The target is a mammalian acyl carrier protein, or possibly one domain of it. The binding site is largely helical and mixes acidic residues with nonpolar ones.

Target sequence: MLVLEQPAQSRALLDGRIKDRVLYVLKLFDKTDPEKLSVNSHFMKDLGLDSLDQVEMTMAMEDEFVFEIPDTDAEKLMCPQEIVDYMAEKKDVYE

The binder is an antibody Fv, numbered sequentially along each chain.

Starting design: VH: QVQLQQPGAELVKPGASVKLSCKASGYTFLLRYMNWVKQRPGQGLEWIGNIYPHTRRINYNEKFKRKATLTVDTSSSTAYMQLSSLTSDDSAVYYCVRGFRSRPEEVYWGQGTLVTVSA VL: DIVMTQAAPSVSVTPGESVSISCRSSKSVYAKGGIIFLYWFLQRPGQSPQLLIYRASSRFSGVPDRFSGSGSGTAFTLRISRVEAEDVGVYYCLQFNRASPTFGAGTKLELK

Backbone model:
């Protein structure tokens, strides 16, 4: 019996686990209003976070996922979905 | 309000082991490093190590890598440090400390546990 | 490992006067997004350390404005103006790198 794992299904499962962890960290970040939080909520425009909040959020993600996010990458992450996509790409490289 | 509850004192014999507890409340235990710090009487502060409860990632000060073992019980929000092969040099106050990472303005110290190693 | 050096083990000051406490690091203190991970703590006799300054210069909530922190790179200073009796204790600097925080040896503040 030939069993093939489809990459799209494996990526969707990986992205779902990363998404849950990203949202979990963000919901417990003191300055994030959990009622306004969605995967596409813009950190500054929708959630009212400032640049210092972004640094603290980035460090919280580094703690959860156990790797560094360079400042040049971190400054481009504007919503939870972009963090999810970033983490998914980095985990694929290391897995 | 954040609380880190530590027992006040432990009296132990040389060569034995002791397991110190730090019960946390008032914050999300899983997503904050828990640090342990040693202070001998009349001396400065030494960082022992930390643990991130969600992943159980541990970082040790090399000086303490063979002395201390850090663990957590996430169901009770309790951090533990076991000290092995106790000598008089291990007599000190041991603090648990939440902080030093993603939340730099929020550092909380337990009251400390006085460990006395005496024959 | 980053070594934190507080050159003065103690300082004596007349109440109402000002004092500075120095802290030097063997390497530049970790910074992320412009945030410098340098802390100052006060440990009063018989108490746990308490946070005074974070990010090298930001006062913790409830800390009087007569406490101020400054510095960057490898040289940092805590300044205390109008010193009061409640300021007596040992002052520690601490750097946080990504995994291995280290403390200075402490500077004891005494009143003359």
């Amino acid at each position: 019996m030939l069993v093939l794992e489809q990459p799209a299904q494996s990526r969707a499962l990986l992205d779902g686990r990363i998404k849950d962890r990203v949202l979990y960290v963000l919901k417990l970040f003191d300055k994030t209003d959990p009622e306004k939080l969605s995967v596409n909520s813009h950190f500054m425009k929708d959630l009212g976070l400032d640049s210092l909040d972004q640094v603290e959020m980035t460090m919280a993600m580094e703690d959860e996922f156990v790797f560094e996010i360079p400042d040049t990458d971190a400054e481009k992450l504007m919503c939870p979905q972009e963090i999810v996509d970033y983490m998914a790409e980095k985990k694929d490289v290391y897995e | 309000q954040v609380q880190l509850q530590q027992p006040g004192a432990e009296l132990v014999k040389p060569g034995a082991s002791v397991k110190l507890s730090c019960k946390a409340s008032g914050y999300t235990f899983l997503l904050r490093y828990m640090n342990w710090v040693k202070q001998r009487p009349g001396q400065g502060l030494e960082w022992i190590g930390n643990i991130y409860p969600h992943t159980r990632r541990i970082n040790y000060n090399e000086k303490f890598k063979r002395k201390a073992t850090l663990t957590v019980d996430t169901s009770s929000s309790t951090a533990y440090m076991q000290l092995s092969s106790l000598t008089s040099d291990d007599s000190a106050v041991y603090y648990c400390v939440r902080g030093f990472r993603s939340r730099p303005e929020e550092v909380y110290w337990g009251q400390g546990t006085l460990v006395t190693v005496s024959a | 490992d980053i070594v934190m050096t507080q050159a003065a083990p103690s300082v004596s000051v007349t109440p109402g006067e000002s004092v500075s406490i120095s802290c030097r690091s063997s390497k530049s203190v970790y910074a992320k997004g412009g945030i410098i991970f340098l802390y100052w703590f006060l440990q009063r006799p018989g108490q746990s350390p308490q946070l005074l300054i974070y990010r090298a210069s930001s006062r913790f909530s409830g800390v009087p404005d007569r406490f101020s922190g400054s510095g960057s790179g490898t040289a940092f200073t805590l300044r205390i103006s109008r010193v009061e009796a409640e300021d007596v204790g040992v002052y520690y600097c601490l750097q946080f790198n990504r995994a291995s925080p280290t403390f200075g040896a402490g500077t004891k503040l005494e009143l003359k």

Nothing here was measured: all structures and effects on binding are model predictions. Each design is built on, and compared with, the best so far, called the reference.

## Design 1

What follows from heavy Leu31 to Phe in CDR-H1 and heavy Ser102 to His in CDR-H3?

Result: The design is predicted to bind worse. Phe31 keeps leucine's contacts with target Val25 and Leu28 and adds Tyr24 and Glu64, while heavy His54 loses its packing on Tyr24. Ser102 only grazed target Glu56, whereas His102 hydrogen-bonds to it and to the Leu52 backbone. The added contacts do not explain the decline.

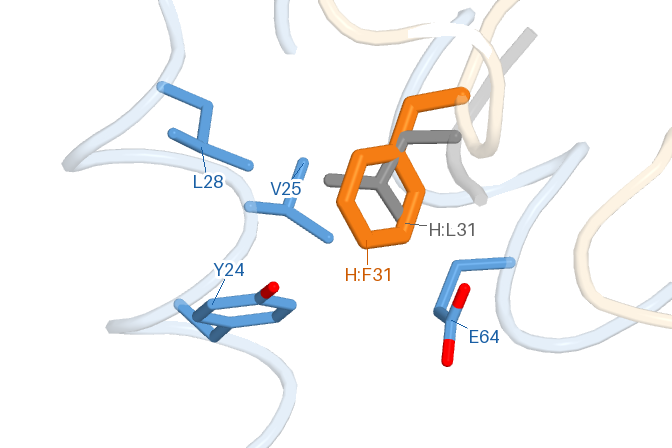
Heavy Leu31 to Phe beside target Tyr24, Val25, Leu28 and Glu64, with the old side chain gray, the new one orange and the target blue. Each close-up shows one of several predicted models, with close polar atoms joined by dashes; a bond that most other predictions lack is treated as absent in the text.

## Design 2

How does light Ala99 to Gly, in CDR-L3, fare?

Result: Predicted binding is worse, and the model cannot place the binder confidently. Ala99 has no lasting target contact, so the cause may be indirect, such as glycine loosening the loop.

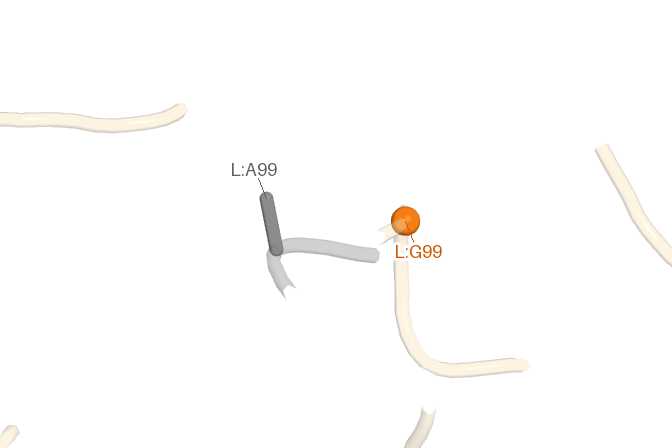
Light Ala99 to Gly, overlaid on the reference pose, with no target residue close enough to draw.

## Design 3

What does heavy Pro104 to Ser do in CDR-H3?

Result: This edit is predicted to be damaging. Neither residue touches the target consistently, but proline's rigid ring may help shape the loop.

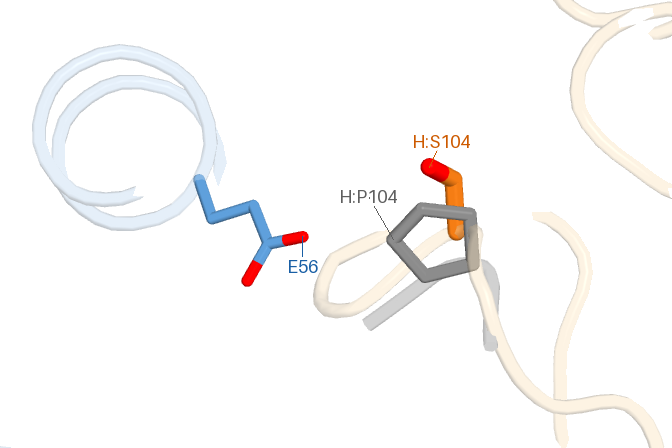
Heavy Pro104 to Ser, shown with target Glu56.

## Design 4

What happens in CDR-L1 with light Ile35 to Arg and light Phe37 to Trp?

Result: The pair is predicted to bind worse, with an uncertain pose. In the reference, Ile35 rests on target Leu52 and Val55, and Phe37 on Met59. Added charge or bulk could disturb this nonpolar patch.

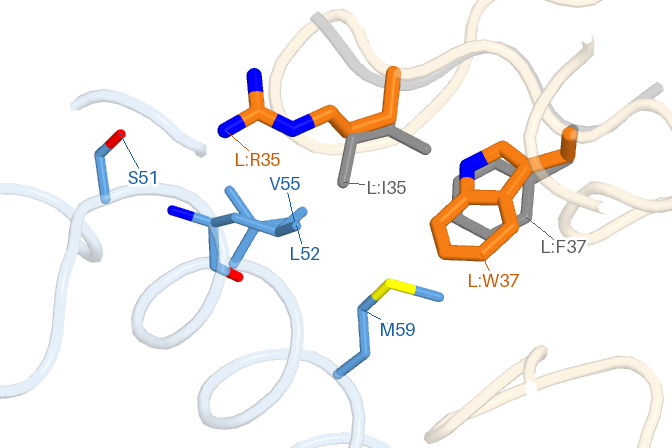
Light Ile35 to Arg and Phe37 to Trp near target Ser51, Leu52, Val55 and Met59.

## Design 5

What is the effect of heavy Ser102 to Ala in CDR-H3?

Result: The edit is predicted to be advantageous and joins the reference. Where serine brushed target Glu56, alanine packs against Val55 and hydrogen-bonds to Glu56 through its backbone. Neighboring heavy Arg101 gains packing on target Glu56 and Ala60, plus a salt bridge to Glu56. A small nonpolar side chain seems to let the loop settle against the helix.

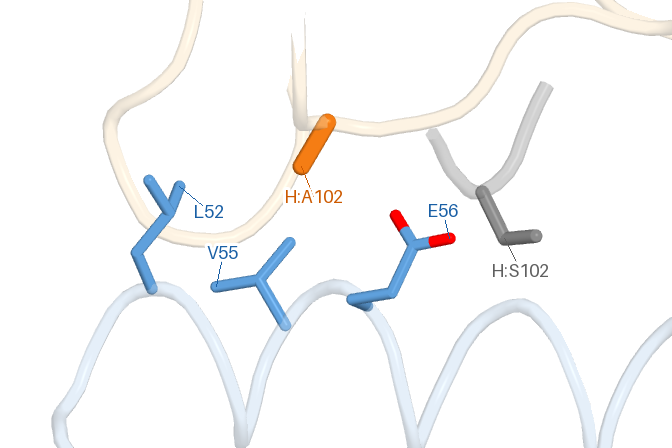
Heavy Ser102 to Ala by target Leu52, Val55 and Glu56, with the old binder overlaid on the new pose.

## Design 6

How do heavy Phe100 to Trp and heavy Arg103 to Glu affect CDR-H3?

Result: Binding is predicted to worsen. Trp100 loses phenylalanine's faint contact with target Met59. Arg103 formed salt bridges with target Asp50 and Asp53, despite lying near Lys31. Glu103 pairs with that lysine but sits close to the acidic Asp53 and Glu56, probably a poor exchange.

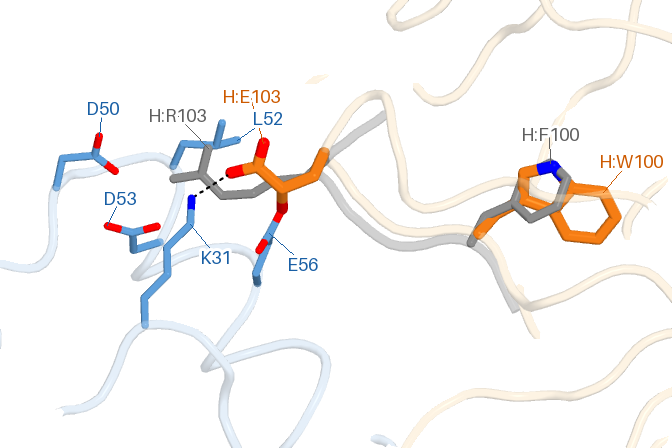
Heavy Arg103 to Glu and Phe100 to Trp, with target Lys31, Asp50, Leu52, Asp53 and Glu56.

## Design 7

What comes of light Gly34 to Leu and light Ile35 to Leu in CDR-L1?

Result: The design is predicted to bind much worse. Leu35 adds target Leu52 to the existing Val55 contact, while Leu34 loses glycine's slight touch on Asp71. Heavy Arg101 and Ala102 also lose packing on target Ala60 and Val55, respectively. The loop may need glycine's flexibility, though either edit could be responsible.

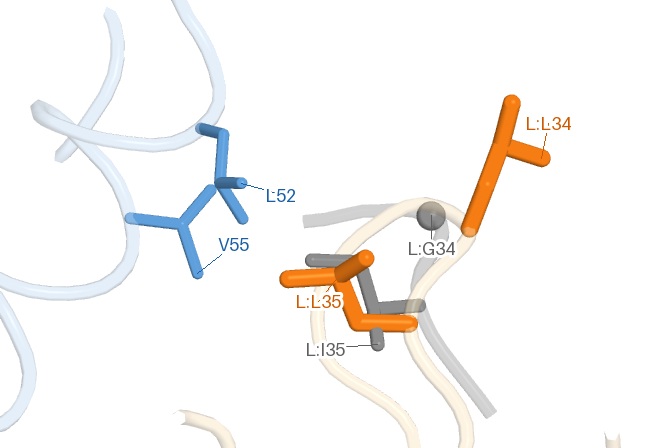
Light Ile35 to Leu and Gly34 to Leu near target Leu52 and Val55.

## Design 8

What about heavy Arg57 to Tyr in CDR-H2 with light Ala31 to Ser in CDR-L1?

Result: This design is predicted to bind better, and both edits enter the reference. Tyr57 lies against target Val66, as arginine did, and an uncharged ring may suit that nonpolar partner. Light position 31 has no persistent contact either way. Heavy Ala102 and Arg103 gain packing on target Glu56, while heavy Arg101 loses its salt bridge there. Neither edit can be credited alone.

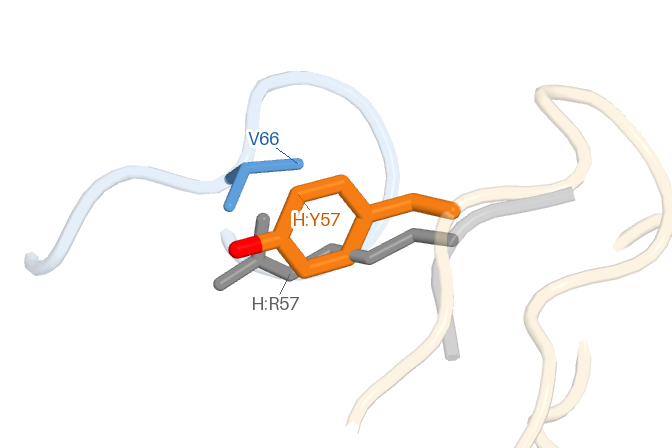
Heavy Arg57 to Tyr beside target Val66.

## Design 9

How does CDR-H1 respond to heavy Leu30 to Phe and heavy Tyr33 to Arg?

Result: Together they are predicted to be damaging. Phe30 packs on target Tyr24, which leucine hardly reached, and Arg33 adds a salt bridge to tyrosine's former contact with Asp63. Heavy Arg101 regains its bridge to target Glu56 as heavy Arg103 loses packing there. These contacts leave the outcome largely unexplained.

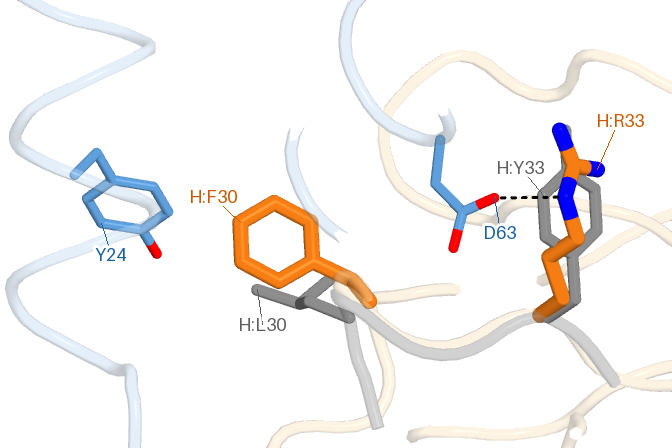
Heavy Leu30 to Phe and Tyr33 to Arg, with target Tyr24 and Asp63.

## Design 10

What do heavy Tyr57 to Leu in CDR-H2 and light Arg55 to Pro in CDR-L2 bring?

Result: The model predicts worse binding. Leu57 still meets target Val66, but Pro55 gives up arginine's packing on target Leu52, and heavy Arg103 again loses packing on Glu56. Lost coverage of Leu52 or the smaller side chain at heavy 57 could contribute.

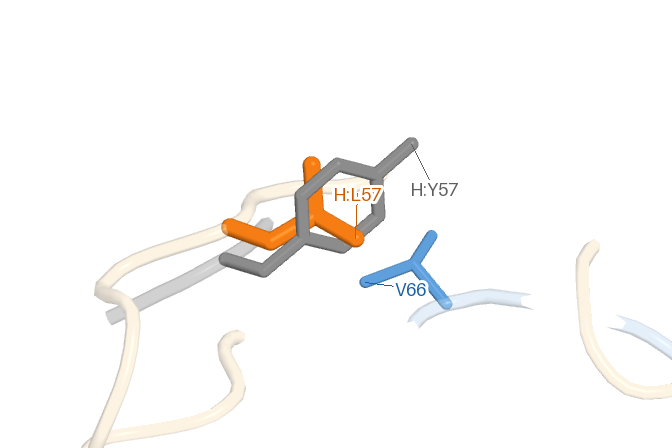
Heavy Tyr57 to Leu beside target Val66.

## Design 11

What happens with heavy Leu31 to Lys in CDR-H1?

Result: The edit is predicted to be severely damaging, and no reliable pose emerges. Leu31 nestles against target Tyr24, Val25 and Leu28, a hydrophobic patch where burying a charge is likely to be costly.

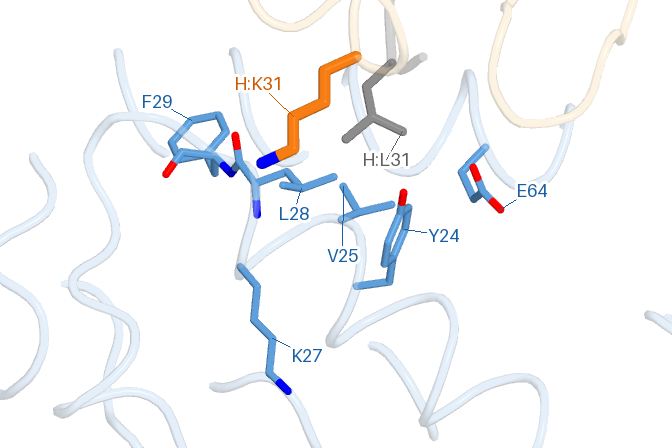
Heavy Leu31 to Lys, overlaid on the reference pose, near target Tyr24, Val25, Lys27, Leu28, Phe29 and Glu64.

## Design 12

How does heavy Phe100 to Trp, in CDR-H3, fare alone?

Result: It is predicted to be tolerated, with about the same binding, and the reference keeps Phe100. Only a marginal contact with target Met59 disappears. This points to heavy Arg103 to Glu as the likelier problem in Design 6, although the reference has since changed.

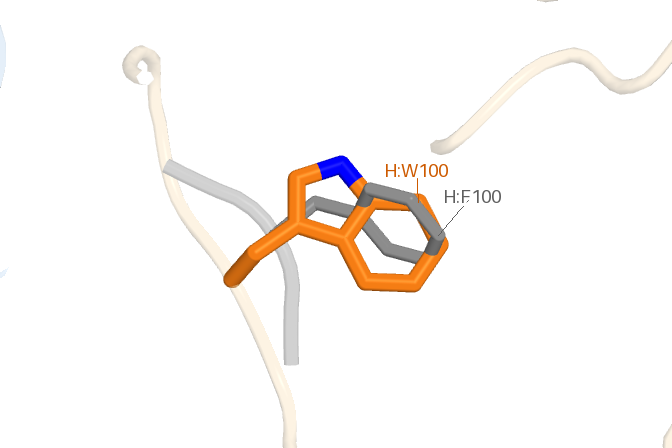
Heavy Phe100 to Trp, with no target residue close enough to draw.

## Design 13

What follows from heavy Tyr52 to Arg in CDR-H2?

Result: Predicted binding is far worse. Both residues pack on target Asp63 and Glu64, and a salt bridge replaces tyrosine's hydrogen bond to Glu64. However, heavy Arg101 loses its packing on target Met59 and Ala60. The ring's shape may matter more here than complementary charge.

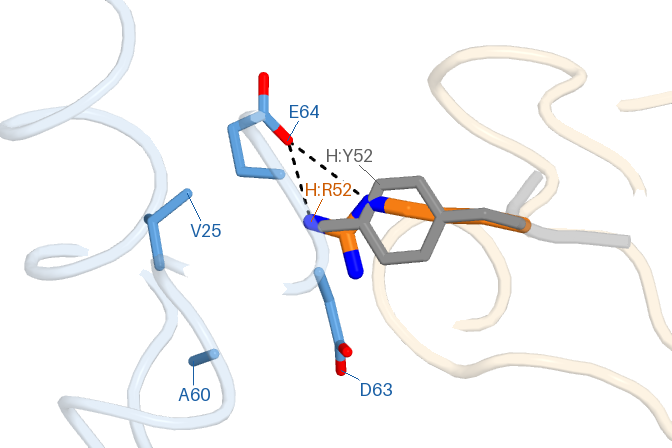
Heavy Tyr52 to Arg among target Val25, Ala60, Asp63 and Glu64.

## Design 14

What is the effect of heavy Leu30 to Tyr in CDR-H1 and light Tyr30 to Lys in CDR-L1?

Result: The pair is predicted to bind much worse, and its pose is doubtful. Heavy Leu30 only skims target Tyr24, and light Tyr30 only skims Glu62. Such light contacts do not account for so large a loss.

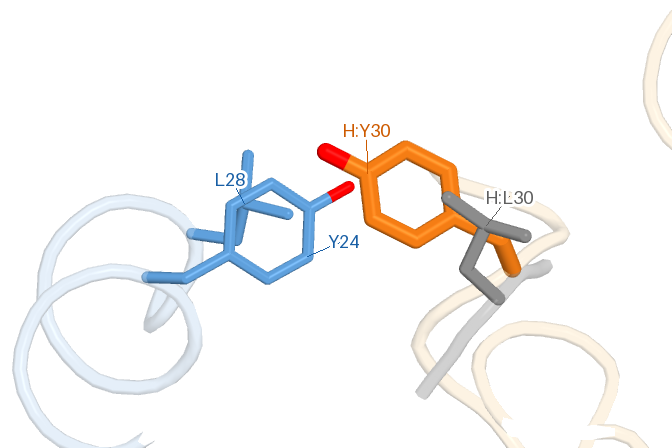
Heavy Leu30 to Tyr, overlaid on the reference pose, near target Tyr24 and Leu28.

## Design 15

How do heavy Arg101 to Lys in CDR-H3 and light Ile35 to Met in CDR-L1 fare?

Result: They are predicted to be highly damaging. Lys101 preserves the salt bridge to target Asp63 but loses arginine's packing on Glu56, Met59 and Ala60. Met35 keeps target Leu52 and adds Val55, while heavy Glu106 comes near the like-charged target Asp30. Losing arginine's broad, flat end group is a plausible cause, though the edits are not tested separately.

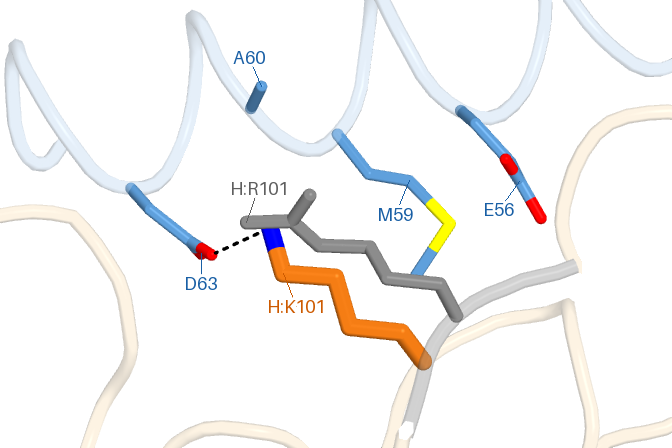
Heavy Arg101 to Lys, with target Glu56, Met59, Ala60 and Asp63.

## The overall best and what the target wants

Design 8 is the best, carrying heavy Ser102 to Ala, heavy Arg57 to Tyr and light Ala31 to Ser. It is predicted to bind far better than the start, with a confidently modelled interface.

Final design: VH: QVQLQQPGAELVKPGASVKLSCKASGYTFLLRYMNWVKQRPGQGLEWIGNIYPHTRYINYNEKFKRKATLTVDTSSSTAYMQLSSLTSDDSAVYYCVRGFRARPEEVYWGQGTLVTVSA VL: DIVMTQAAPSVSVTPGESVSISCRSSKSVYSKGGIIFLYWFLQRPGQSPQLLIYRASSRFSGVPDRFSGSGSGTAFTLRISRVEAEDVGVYYCLQFNRASPTFGAGTKLELK

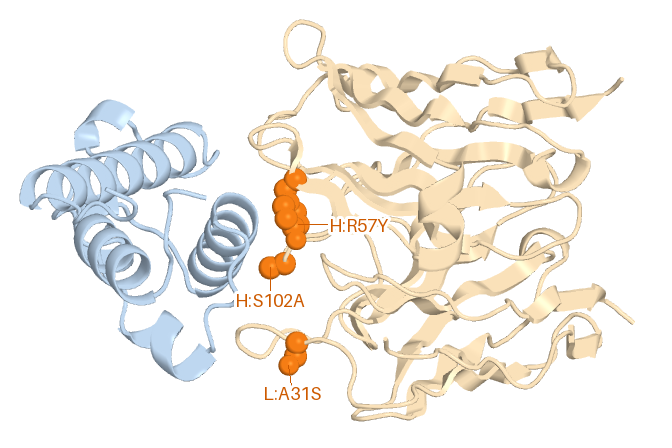
The final complex, with the target pale blue, the binder pale orange and side chains that differ from the start as orange spheres.

The predictions favor a CDR-H3 with a small nonpolar residue between two arginines: heavy Ala102 against target Leu52, Val55 and Glu56, Arg101 pairing with Asp63, and Arg103 with Asp50 and Asp53. They also favor hydrophobic heavy Leu31 on target Tyr24, Val25 and Leu28, aromatic heavy Tyr52 at Asp63 and Glu64, and possibly heavy Tyr57 on Val66.

On the light chain, Ile35 and Arg55 cover target Leu52, and Phe37 covers Met59. Light Lys32 pairs with target Glu62 and Asp71, and light Arg98 with Asp63, though neither is varied.

The predictions argue against charge on the hydrophobic patches, an acid at heavy 103, and replacing residues that may shape loops, such as heavy Pro104 and light Ala99. Although the site is acidic, an extra salt bridge does not ensure better predicted binding, particularly when packing is lost.